# Shaping a minibinder against a Xanthomonas repeat protein

A tryptophan on a short strand is the landmark of this site, whose helices also present tyrosines and charged side chains. The target is a tetratricopeptide repeat protein from Xanthomonas, and the binder is a 66-residue minibinder with two helices.

Target sequence: MPKELREIRRHVEKRDYQIALDMCDDILSSDPFNDEVLREKSSALVGLGDLKKATQILSDLSDRTNEPADYFDLAGVHIRSSNYPGAISALDALMEVSEREECDYYVSSALFLRAFALIEIGDVGRARSDVVRIPDGMRFWVPGRGLVDVESLRSRSDKRPSFKPS

Starting binder: MRRREKLMKELARAFRNFSLRMFEGFDEYKKGDGNGGSANDFSYWVREYFKNEFEQIRKILEKIEE

All structures and outcomes here are computed, and experiments might show something different. Each variant mutates the parent, meaning the best binder so far.

## Variant 1

Predicted binding after Arg13 to Trp, Phe23 to Tyr, Glu28 to Phe and Lys63 to Arg: sharply reduced. In the parent, Arg13 on the first helix forms salt bridges with the target's Glu67 and Asp70, which a neutral ring cannot do. The variant has no reliable placement, however, so its contacts cannot identify a culprit.

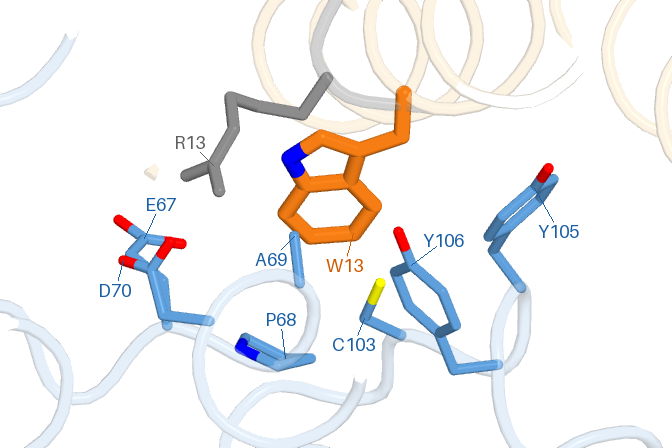
Arg13 to Trp near the target's Glu67 and Asp70, with the old side chain gray, the new one orange and target residues blue. Each close-up shows one of several predicted models, with close polar atoms joined by dashes; the text goes by what most predictions agree on, which may be fewer bonds.

## Variant 2

As for Glu10 to His, the binder is predicted to bind worse. This first-helix position trades the target's Cys103 for Tyr105. The binder also loses Lys6's hydrogen bond to the backbone of target Glu101, and contacts gained elsewhere apparently do not compensate.

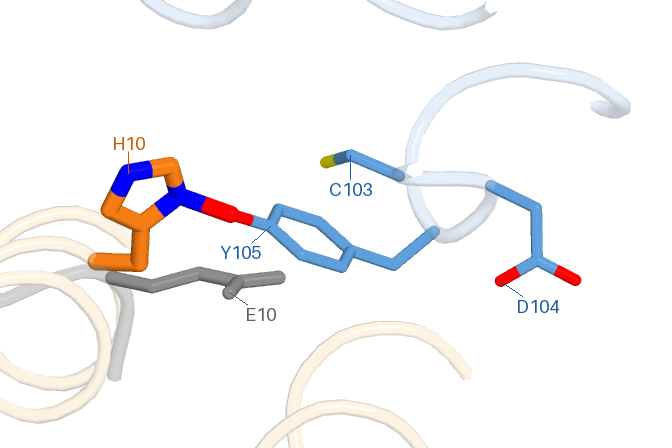
Glu10 to His beside the target's Cys103 and Tyr105.

## Variant 3

In the Glu10 to Leu variant, the binder's modelled hold is weaker. Leucine touches both Cys103 and Tyr105 of the target, yet the binder's Lys6 again loses its hydrogen bond. Extra hydrophobic contact seems a poor substitute for glutamate here.

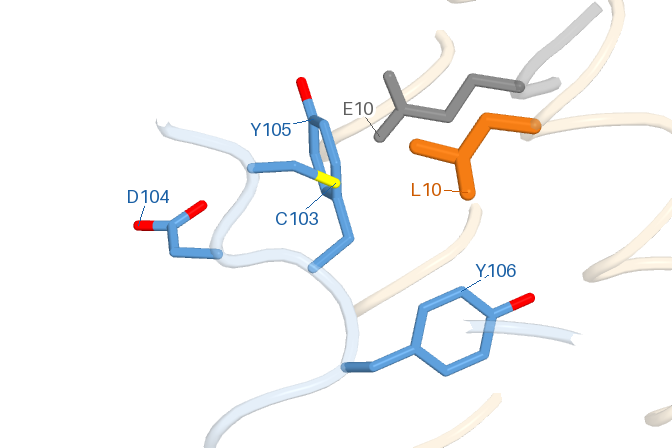
Glu10 to Leu with the target's Cys103 and Tyr105.

## Variant 4

One would expect the variant with Glu10 to Ile, Asn17 to Glu, Gln56 to Asn and Lys63 to Met to bind more weakly than the parent. Asn17 lies against the target's Phe72 and Tyr106, whereas glutamate there puts a negative charge near target Asp73. Met63 also gives up the salt bridge to target Asp104. Either could contribute.

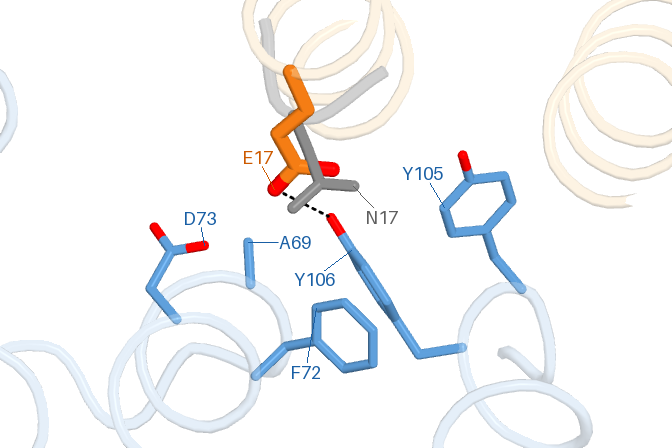
Asn17 to Glu near the target's Phe72, Asp73 and Tyr106.

## Variant 5

Computed binding after Arg13 to Lys, Asn17 to Ser, Phe18 to Ile and Arg21 to Asp: greatly reduced. No trustworthy complex emerges. The parent's Arg21 leans against the target's Phe140 and hydrogen-bonds to its Trp141 backbone. A short, acidic aspartate is unlikely to do the same, though the other mutations may matter too.

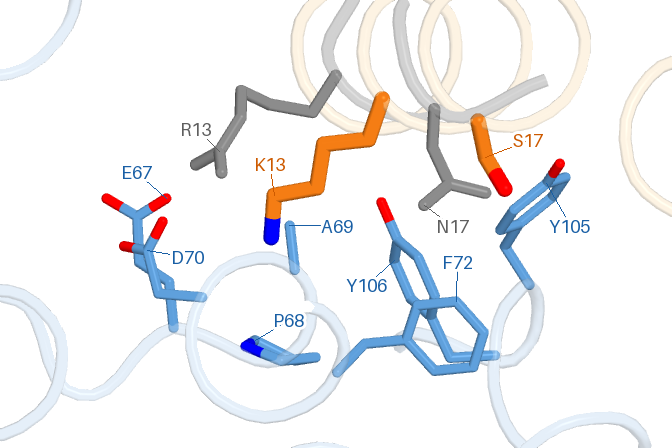
Arg13 to Lys and Asn17 to Ser, overlaid on the parent's pose, near the target's Glu67, Asp70 and Phe72.

## Variant 6

With Arg16 to Tyr and Gln56 to Trp, the binder is predicted to end up binding far worse. In the parent, Arg16 pairs with the target's Glu13 and Glu40, while Gln56 touches target Tyr105. Lost charge or added bulk could be responsible, but the variant's position is too uncertain to tell.

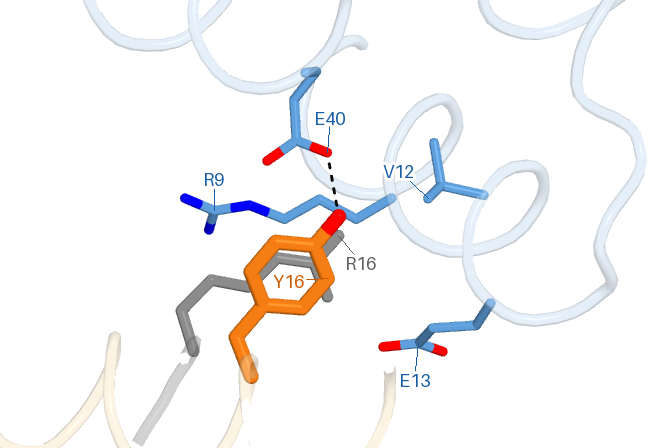
Arg16 to Tyr near the target's Arg9, Glu13 and Glu40.

## Variant 7

In the variant with Phe23 to Ile and Ile57 to Leu, the predicted hold is stronger. Ile23 still touches the target's Glu13, and Leu57, on the second helix, still touches its Tyr105. The binder's Glu48 gains a salt bridge to target Arg139, so a subtle adjustment of fit may be at work. Both mutations carry forward.

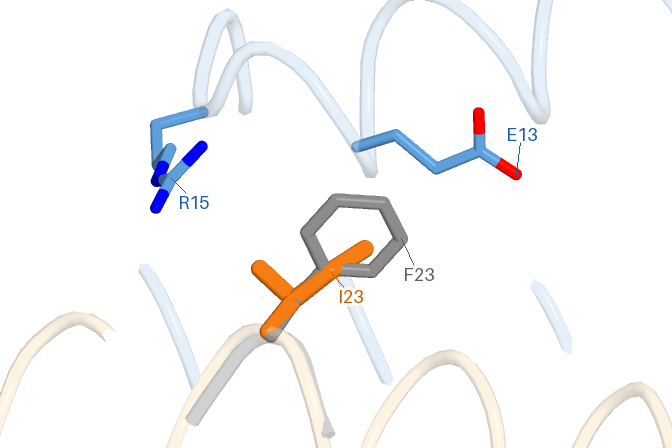
Phe23 to Ile beside the target's Glu13 and Arg15.

## Variant 8

One would expect Ser38 to Pro, Tyr49 to Gly, Glu53 to Pro and Gln56 to Arg together to weaken binding greatly. Arg56 adds hydrogen bonds to the target's Ser109 and Tyr105 backbone, but position 53 leaves target Phe140, the binder shifts, and several first-helix contacts disappear. Proline lacks the backbone NH that a helix needs, making Pro53 a plausible suspect.

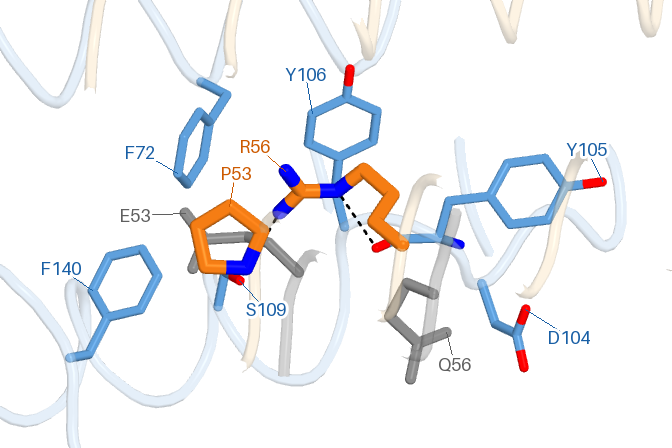
Gln56 to Arg and Glu53 to Pro near the target's Tyr105, Ser109 and Phe140.

## Variant 9

Predicted binding after Arg13 to Trp alone: reduced. The ring spreads across the target's Pro68, Ala69, Cys103, Tyr105 and Tyr106, but the salt bridges to its Glu67 and Asp70 vanish. This acidic patch appears to value charge pairing above broad packing.

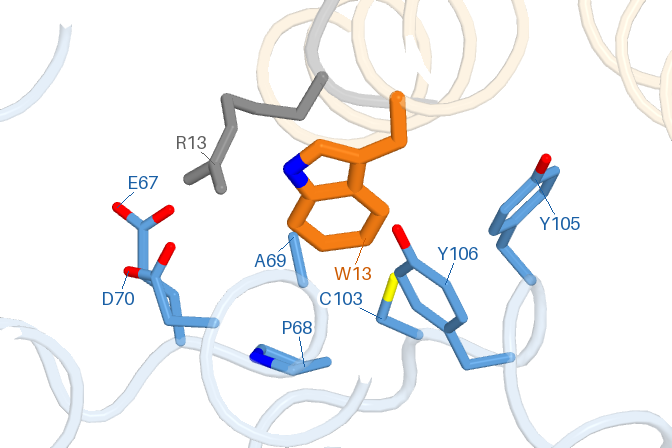
Arg13 to Trp among the target's Glu67, Asp70, Tyr105 and Tyr106.

## Variant 10

As for Tyr49 to Gly alone, the binder is expected to bind better. Tyrosine rests against the target's Trp141 and Leu147, while glycine only grazes that region. The contacts do not explain the gain, though removing the side chain may give the second helix room beside the target's strand. Gly49 joins the parent.

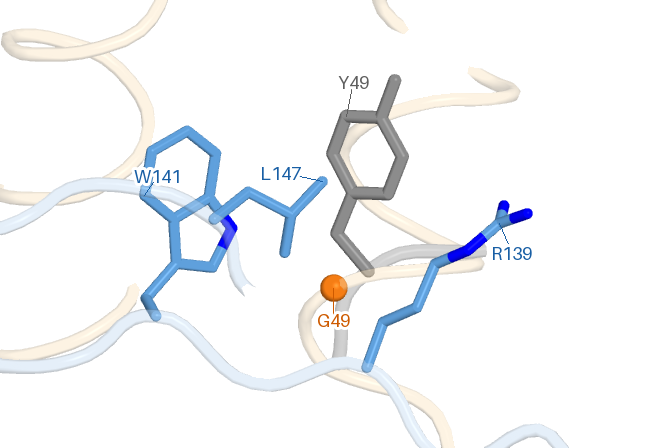
Tyr49 to Gly facing the target's Arg139, Trp141 and Leu147.

## Variant 11

In the variant with Glu48 to Asp and Lys63 to Ile, the computed hold is much weaker. Position 48 only brushes the target's Arg139 in either form, but Ile63 cannot keep the salt bridge to target Asp104. The binder's Arg21 also loses its hydrogen bond to the target's Trp141 backbone, suggesting a disturbance beyond the mutated sites.

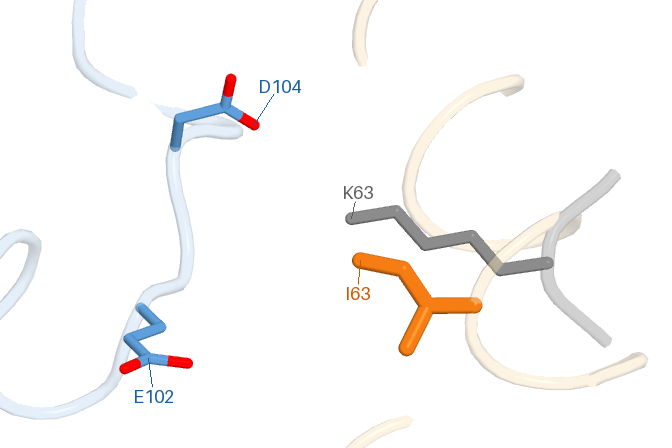
Lys63 to Ile near the target's Glu102 and Asp104.

## Variant 12

One would expect the variant with Ala14 to Ser and Arg21 to Glu to bind far more weakly than the parent. It has no dependable placement. The parent's Ala14 touches target Tyr105, and Arg21 lies along target Phe72, Phe140 and Trp141. Arginine suits such aromatic surroundings better than a carboxylate does, although serine's polarity may also cost something.

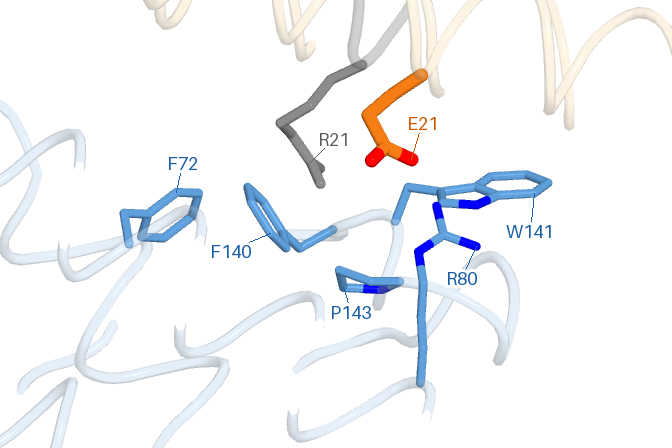
Arg21 to Glu among the target's Phe72, Phe140 and Trp141.

## Variant 13

Modelled binding after Phe18 to Leu, Glu24 to His, Gly25 to Ala and Lys30 to Glu: improved. His24 exchanges a salt bridge with the target's Arg80 for contact with its Ser43 and Val46, including a hydrogen bond to the Ser43 backbone. Ala25 brings a methyl group against target Trp141, and Glu30 pairs with target Arg15. Position 18 remains marginal. The mutations cannot be credited separately, and all carry forward.

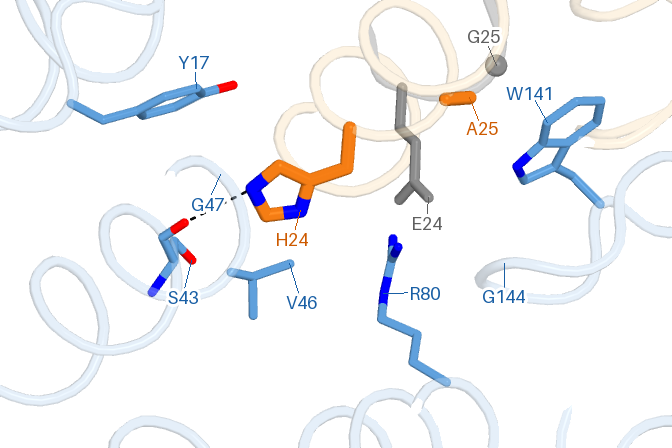
Glu24 to His and Gly25 to Ala near the target's Ser43, Val46, Arg80 and Trp141.

## Variant 14

With Lys6 to Leu, Ala14 to Met, Glu30 to Val and Glu53 to Asp, the binder is predicted to end up binding worse. Leu6 loses the target's Glu101, Val30 loses its Arg15, and the shorter Asp53 withdraws from its Tyr105 and Phe140. Met14 reaches target Tyr106, apparently without offsetting those losses.

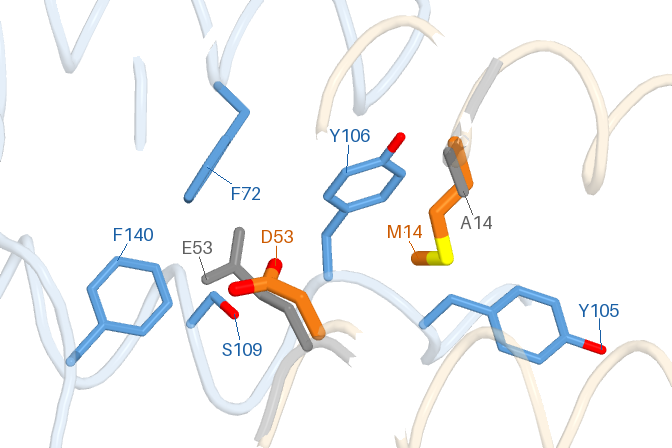
Glu53 to Asp and Ala14 to Met near the target's Tyr105, Tyr106 and Phe140.

## Variant 15

In the variant with Glu10 to Gln, Asn17 to Ala, Leu20 to Ile and Gly49 to Glu, the expected hold is weaker. Gln10 and Ile20 keep their partners, but Ala17 loses the target's Phe72 and a hydrogen bond to its Asp73. In this parent, Gly49 forms a backbone-to-backbone hydrogen bond with target Trp141. Glu49 replaces that bond with packing, consistent with a side chain obstructing close approach.

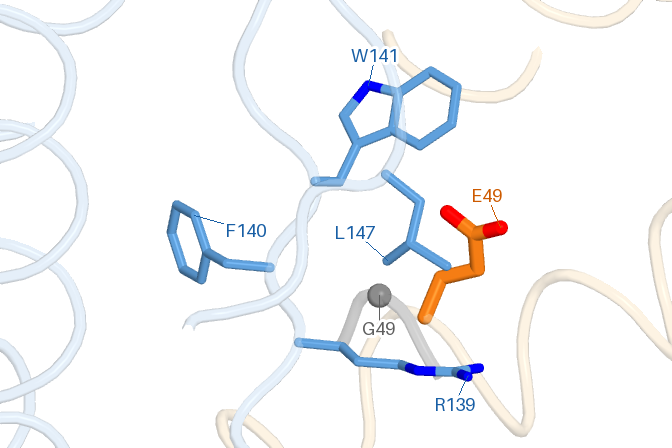
Gly49 to Glu against the target's Trp141 and Leu147.

## Variant 16

One would expect Arg13 to Tyr, Ala14 to Val, Leu20 to His and Glu53 to Asp together to loosen binding relative to the parent. His20 and Asp53 gain hydrogen bonds to the target's Glu40 and Tyr105, respectively. However, Tyr13 forfeits the salt bridges to target Glu67 and Asp70, and the binder's Arg16 loses target Glu13. Lost charge pairing may again outweigh new contacts.

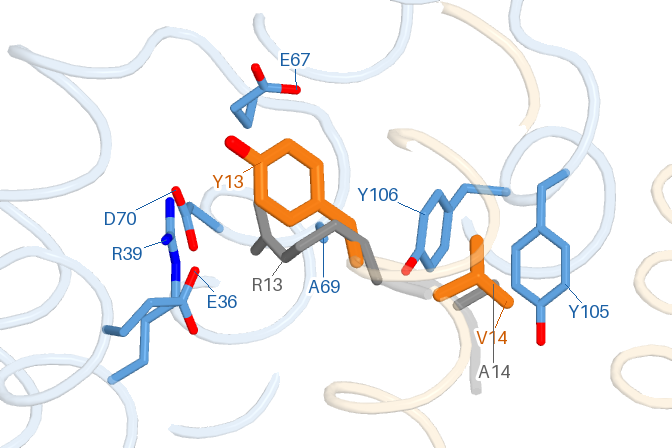
Arg13 to Tyr and Ala14 to Val near the target's Glu67, Asp70, Tyr105 and Tyr106.

## The resulting binder

The best design is variant 13, which also inherits the mutations of variants 7 and 10. It is predicted to bind far better than the starting binder, with a confidently modelled interface.

Final binder: MRRREKLMKELARAFRNLSLRMIHAFDEYEKGDGNGGSANDFSYWVREGFKNEFEQLRKILEKIEE

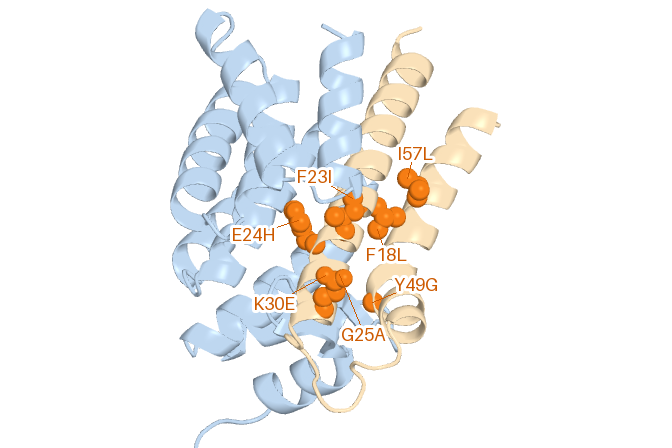
The final complex, with the target pale blue, the binder pale orange and side chains that differ from the start as orange spheres.

## What this target wants

The predictions favor a close fit around the target's Trp141, with glycine at binder position 49, a small Ala25 and the long, cationic Arg21. The target's Tyr105 is cradled by the binder's Ala14, Glu53, Gln56, Leu57 and Ile60.

They also favor complementary charges: binder Arg13 for target Glu67 and Asp70, Arg16 for target Glu13 and Glu40, Lys63 for target Asp104, and Glu30 for target Arg15. Binder Glu10 is worth keeping, as are the hydrogen-bonding Asn17 and His24. Only positions 10, 13 and 49 are tested singly, so the other preferences are less certain.

The predictions argue against trading salt bridges for hydrophobic bulk, placing acids at binder positions 17 or 21, and putting proline within the second helix. More contact alone does not ensure tighter predicted binding.